Student: The target is a Salibacterium acetyltransferase of the GNAT family: MEELFDEEDVRSVFFLIRQLRPRLHEEEYIKAVRRMQQEGYRLFAWKEEGTFTAAAGLRFQENLYNGRHVWLDDFVTDERKRSQGIGRKALSDIESFAALHGAERVVLSSGLERTQAHSFYENKMNYGKKSFVFTSARLDEKGGRQ

The starting minibinder has 69 residues: MSEKMKELLKKMNPKDRTIAKHLIEMIGWLSKLLTEKAGELSPAEYQATKANKERLQRKLQKIVDKYEQ

In silico complex, binder last:
Amino acid sequence: MEELFDEEDVRSVFFLIRQLRPRLHEEEYIKAVRRMQQEGYRLFAWKEEGTFTAAAGLRFQENLYNGRHVWLDDFVTDERKRSQGIGRKALSDIESFAALHGAERVVLSSGLERTQAHSFYENKMNYGKKSFVFTSARLDEKGGRQ
Amino acid sequence: MSEKMKELLKKMNPKDRTIAKHLIEMIGWLSKLLTEKAGELSPAEYQATKANKERLQRKLQKIVDKYEQ
């Protein structure tokens, strides 16, 4: 597990992030990650044989519902390598890192369509479904309905 | 974390302080992996982990050097 700090390092995993966010452009990705890193977002990656095979973006948070926890914002394994246990190792490393640094839980949301990811979290990693995530329409569109 | 490092963190601007804290946390995790989880690493993985830790220590030292003067 490596933490990615510099723009060059952040750029080096865009090919993985784009598998999770296919409409995201590289320049947009770089600007967003660099801004989010100033606000507590942390980007991690895993290598196998000199090539990055997984990436995770996360935040250490505290709220009244989850206590001290890590929110896993982005998590992706290379689609060409998914059956090799890379995801389990990466999430286990995140859990160990989180626990070492005072988090009681790892928490995430997963899109309703991501049924293979749901099976991975529930059946491989024993995560529980606890709540729904509700999302408003874009606020810049609500005020300017066309 | 040492008292010297705590005092240095107070002097840092907010961006450098955040980066330094994250580097310290990662160095700690890699150190724990090398000492407590070494049996789960191949020889190649152990050397790569050690090299990664040393790289982060150098990054941290570059930040620290800006504030020790």

Where do they meet?

Tutor: The binder's second helix lies across a hydrophobic patch that includes target Met1, Phe5, Phe44, Phe97 and Leu100. Binder Glu25 forms a salt bridge with target Arg42, and binder Arg55, on the third helix, forms one with target Glu2. All structures and effects on binding here are computed predictions, not laboratory measurements.

Student: Besides pairing with target Arg42, binder Glu25 touches target His101 and makes a backbone hydrogen bond with it. What does E25R do?

Tutor: It scores below the parent sequence, the best design so far. The binder has no reliable placement, probably because a positive charge now faces target Arg42.

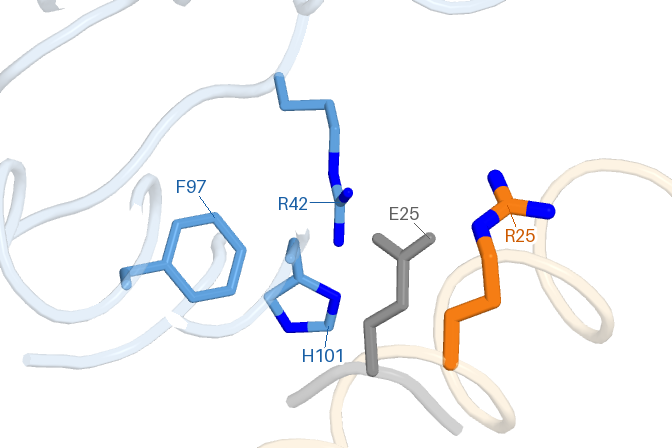
E25R near target Arg42, Phe97 and His101, with the old side chain gray, the new one orange and target residues blue. These views use one predicted model apiece and draw its polar contacts as dashes; the description keeps to bonds found in a majority of the models.

Student: And K15E? Binder Lys15, early in the second helix, has no steady partner.

Tutor: The score is about level, so the parent sequence stays. Glu15 meets target Gln38, and contacts gained and lost elsewhere may cancel out.

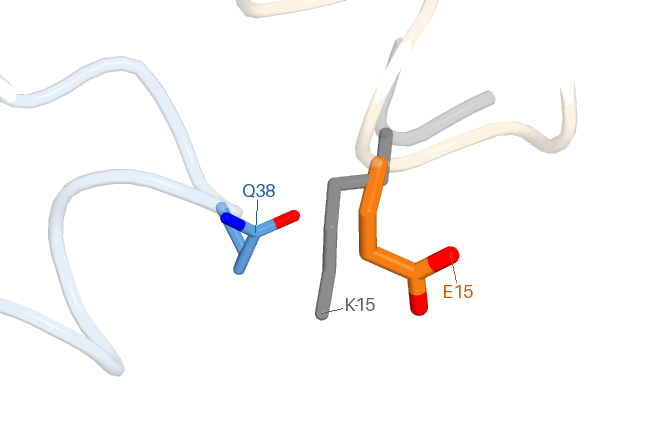
K15E beside target Gln38.

Student: H22D/E25Q changes binder His22, which rests against target Glu3, Phe5 and Arg42, along with the glutamate paired to that arginine. What happens?

Tutor: The modelled interaction gets weaker, with no dependable arrangement. Gln25 cannot form a salt bridge, and Asp22 may repel target Glu3, but either mutation could be responsible.

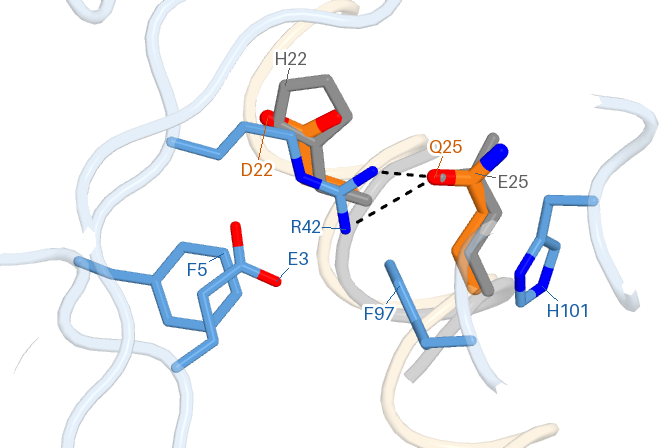
H22D/E25Q with target Glu3, Phe5, Arg42, Phe97 and His101.

Student: Binder Met26 nestles among target Met1, Glu3, Phe44 and Phe97. How does M26Y fare?

Tutor: This variant scores below the parent sequence, and its position on the target is uncertain. A rigid ring may not fit where flexible methionine does.

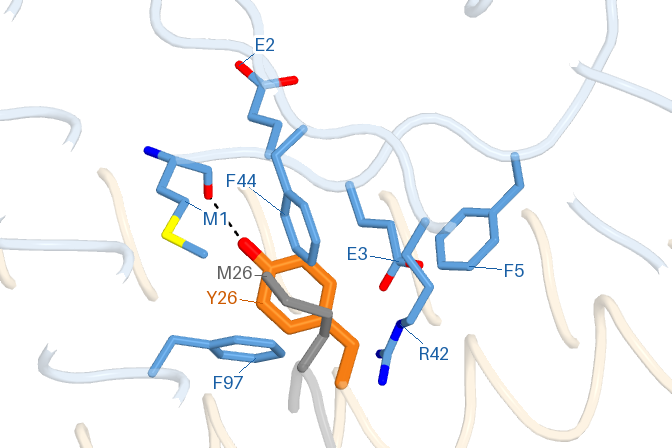
M26Y among target Met1, Glu3, Phe5, Phe44 and Phe97.

Student: What about H22G/K32F? Binder His22 touches target Glu3, Phe5 and Arg42, and binder Lys32 touches target Leu100.

Tutor: The pair weakens the modelled interaction and leaves no trustworthy complex. Glycine removes a side chain and tends to loosen helices, though its effect cannot be separated from that of Phe32.

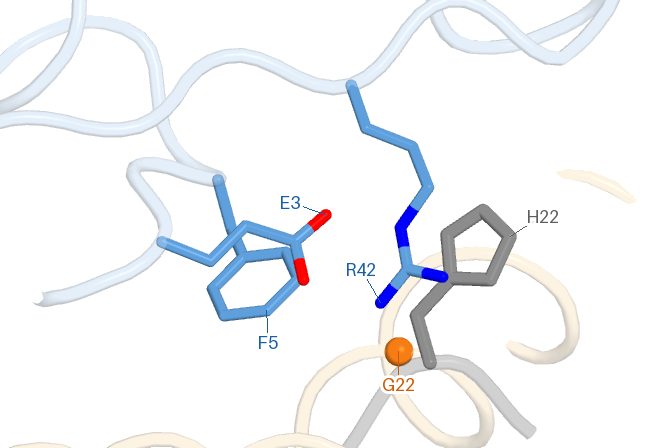
H22G near target Glu3, Phe5 and Arg42.

Student: Binder Trp29 lies against target Met1, Asp93, Phe97 and Leu100. What comes of W29Y?

Tutor: The modelled interaction gets stronger, and this becomes the parent sequence. Tyr29 keeps those partners except Asp93, so the smaller ring may sit more comfortably on the patch. Among other shifts, binder Arg55 trades target Glu2 for Asp9.

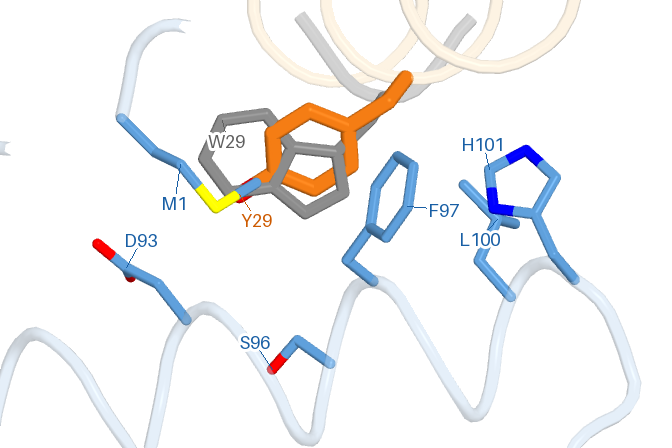
W29Y with target Met1, Asp93, Phe97, Leu100 and His101.

Student: With Tyr29 in place, binder Met26 touches target Met1, Glu3 and Phe97. What does M26Y do here?

Tutor: It scores far below the parent sequence, again without a reliable placement. Losing on both backgrounds suggests that this space suits tyrosine poorly.

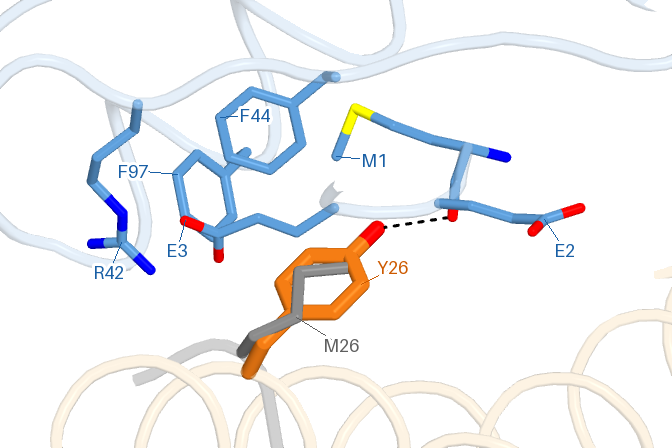
M26Y near target Met1, Glu3, Phe44 and Phe97.

Student: Binder Lys15 now touches target Gln38, while binder Lys32 meets target Leu100. How about K15E/K32Y?

Tutor: It scores above the parent sequence, and both mutations carry forward. Each position keeps its partner, binder Tyr29 reaches target His101, and binder Asn52 hydrogen-bonds to the backbone of target Met1. A ring may cover Leu100 better than lysine does, and K15E alone was neutral earlier, but no variant isolates K32Y.

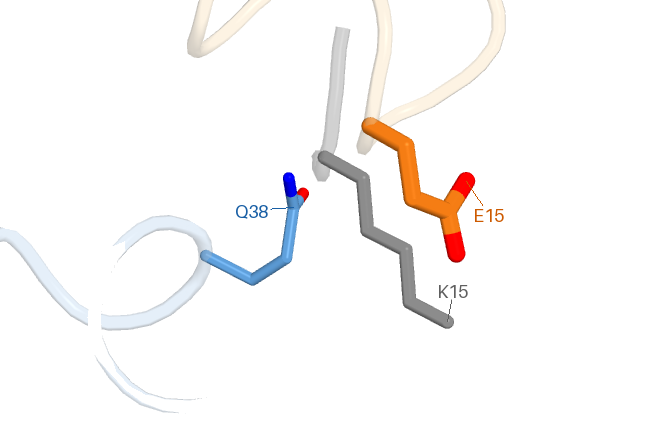
K15E next to target Gln38.

Student: Binder Leu23 leans on target Phe5. Does L23I matter?

Tutor: The score hardly moves, and leucine stays. Isoleucine touches the same ring, presumably offering a similar hydrophobic surface.

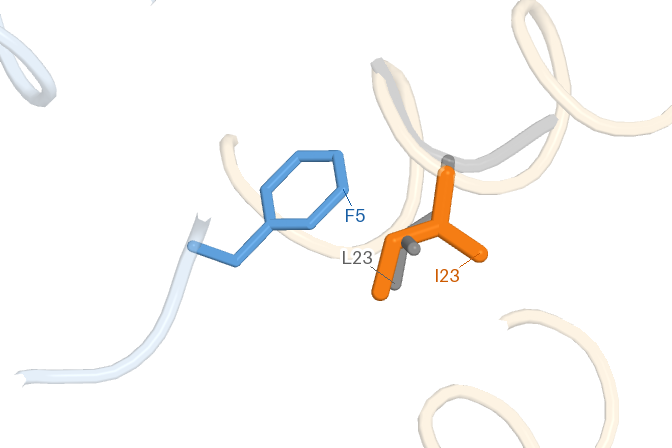
L23I beside target Phe5.

Student: E25W/L56V replaces binder Glu25, which meets target Arg42 and His101, and third-helix Leu56, now against target Phe5. What is the result?

Tutor: The modelled interaction weakens. Trp25 lies against target Arg42, Phe60 and His101, while Val56 only grazes target Phe5. The lost salt bridge is a plausible cause, though this pair alone cannot establish that.

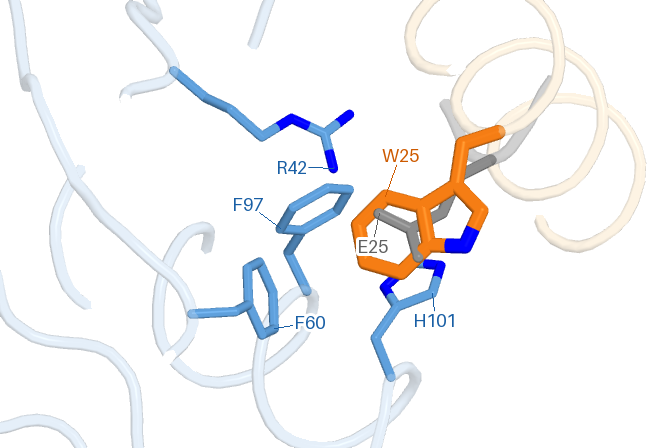
E25W with target Arg42, Phe60, Phe97 and His101.

Student: Binder Thr18 just brushes target Gln37 and Gln38. What about T18F?

Tutor: That scores far below the parent sequence, with no dependable complex. There may be too little room for a large nonpolar ring beside these polar residues.

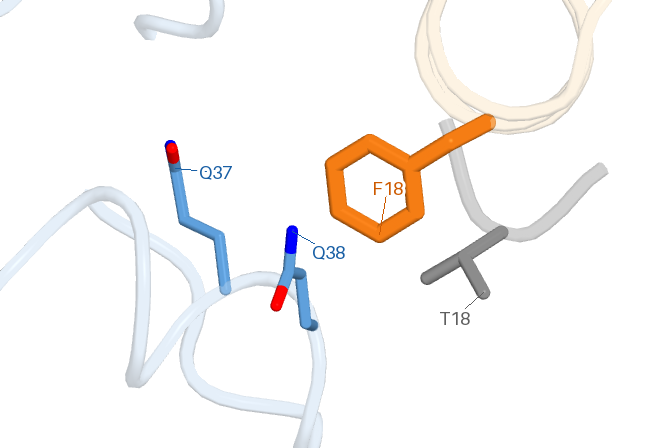
T18F near target Gln37 and Gln38.

Student: Returning to binder Leu23 and its contact with target Phe5, how does L23M do?

Tutor: It strengthens the modelled interaction and joins the parent sequence. Met23 still meets Phe5, and binder Thr18 settles against target Gln38. An unbranched chain may adapt to the ring better than leucine or isoleucine.

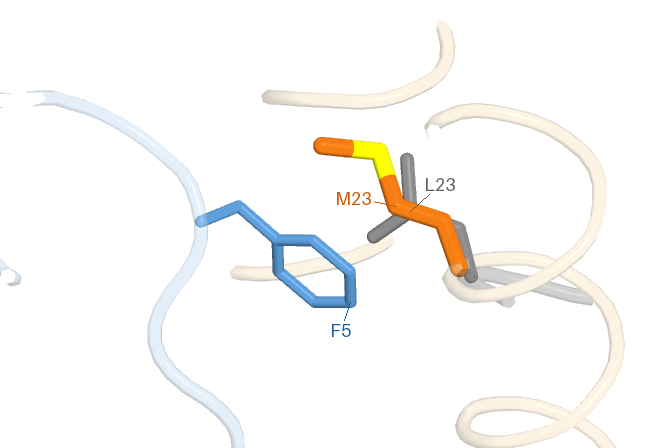
L23M beside target Phe5.

Student: And L56V alone, where binder Leu56 also touches target Phe5?

Tutor: This variant scores above the parent sequence and replaces it. Val56 keeps Phe5, binder Met26 takes over from His22 in touching that ring, and binder Ile19 reaches target Gln37. The smaller side chain may let the helices settle differently. This also points to E25W as the earlier liability, although the background has changed.

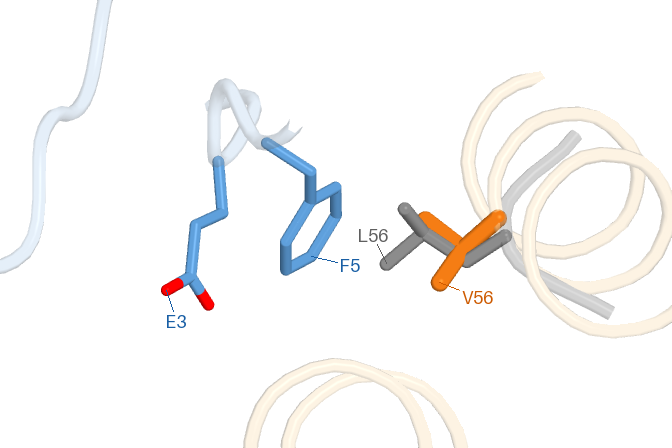
L56V with target Glu3 and Phe5.

Student: Binder Ile19 sits against target Phe5 and Gln37. What does I19Q change?

Tutor: The two designs score about alike, so isoleucine stays. Gln19 still touches Phe5 and hydrogen-bonds to its backbone and to Gln37. Contacts lost by binder Thr18 and Met26, or the cost of burying an amide, may offset those bonds.

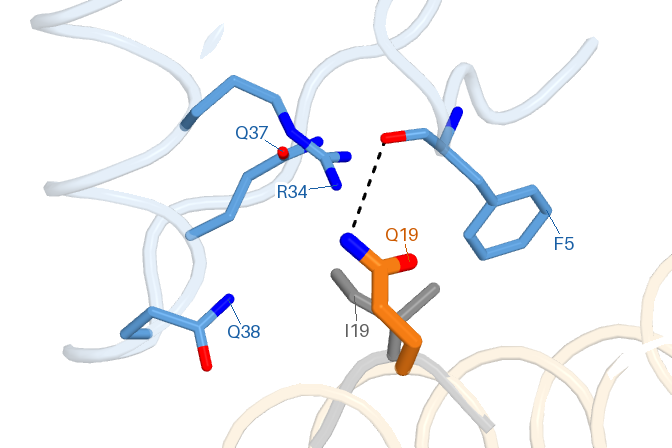
I19Q among target Phe5, Arg34, Gln37 and Gln38.

Student: Binder Pro14 makes only glancing contact with target Gln38. What about P14N?

Tutor: The modelled interaction is essentially unchanged, and the mutation is not kept. Asn14 is just as marginal to the interface, which probably explains it.

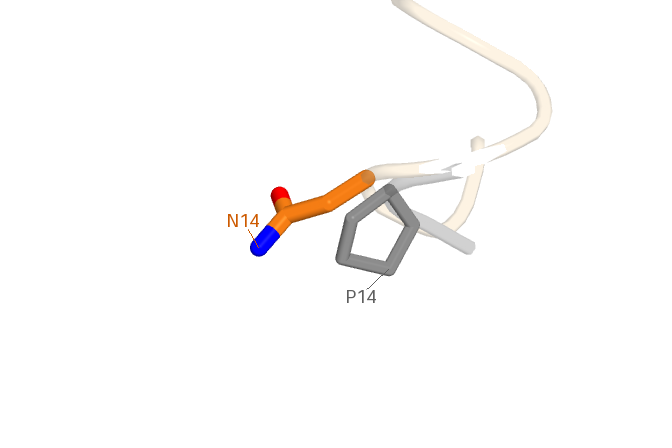
P14N, with no target residue close enough to be drawn.

Student: Binder Tyr32 touches target Leu100, and binder Arg55 pairs with target Glu2 and Asp9 while hydrogen-bonding to the Glu3 backbone. How does Y32Q/R55Y fare?

Tutor: It scores below the parent sequence. Gln32 still reaches Leu100, but Tyr55 offers only a hydrogen bond to Asp9, and binder Ile19 and Met26 leave target Phe5. Losing the positive charge probably hurts, though losing the ring at 32 may too.

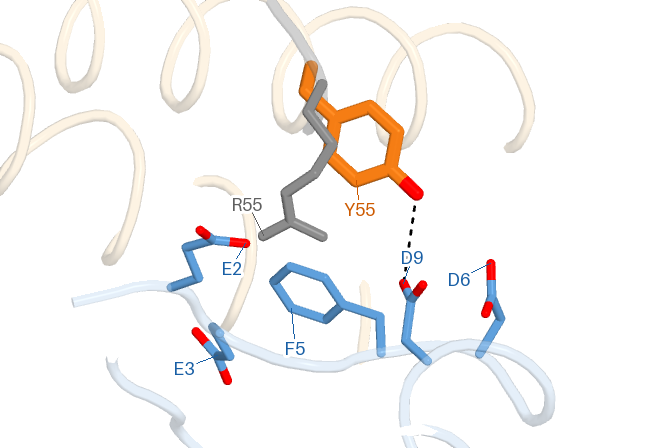
R55Y near target Glu2, Glu3, Phe5, Asp6 and Asp9.

Student: Which design is best overall?

Tutor: The one carrying K15E/L23M/W29Y/K32Y/L56V, which scores far above the start: MSEKMKELLKKMNPEDRTIAKHMIEMIGYLSYLLTEKAGELSPAEYQATKANKERVQRKLQKIVDKYEQ

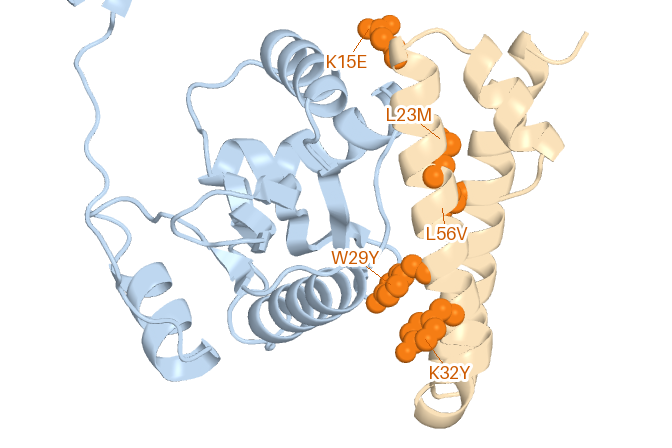
The final complex, with the target pale blue, the binder pale orange and side chains that differ from the start as orange spheres.

Student: What does this target want from a binder?

Tutor: The predictions favor well-fitted hydrophobic side chains flanked by complementary charges. Binder Ile19, Met23 and Val56 gather around target Phe5, and flexible binder Met26 reaches that ring as well as target Phe44 and Phe97. Tyrosine is preferred to tryptophan at binder position 29, over target Met1, Phe97 and Leu100. Binder Tyr32 also covers Leu100, though its benefit appears only in a pair with K15E.

For charge, they favor binder Glu25 opposite target Arg42 and, less certainly, binder Arg55 beside target Glu2 and Asp9. Binder Lys59, never varied, also pairs with target Asp6 and Asp9.

They disfavor arginine at binder position 25, tyrosine at 26 and phenylalanine at 18. Replacing binder His22 looks risky, although that evidence comes from double mutations. Binder positions 14, 15 and 19 tolerate the single mutations tried, and added hydrogen bonds at 19 bring no clear predicted gain.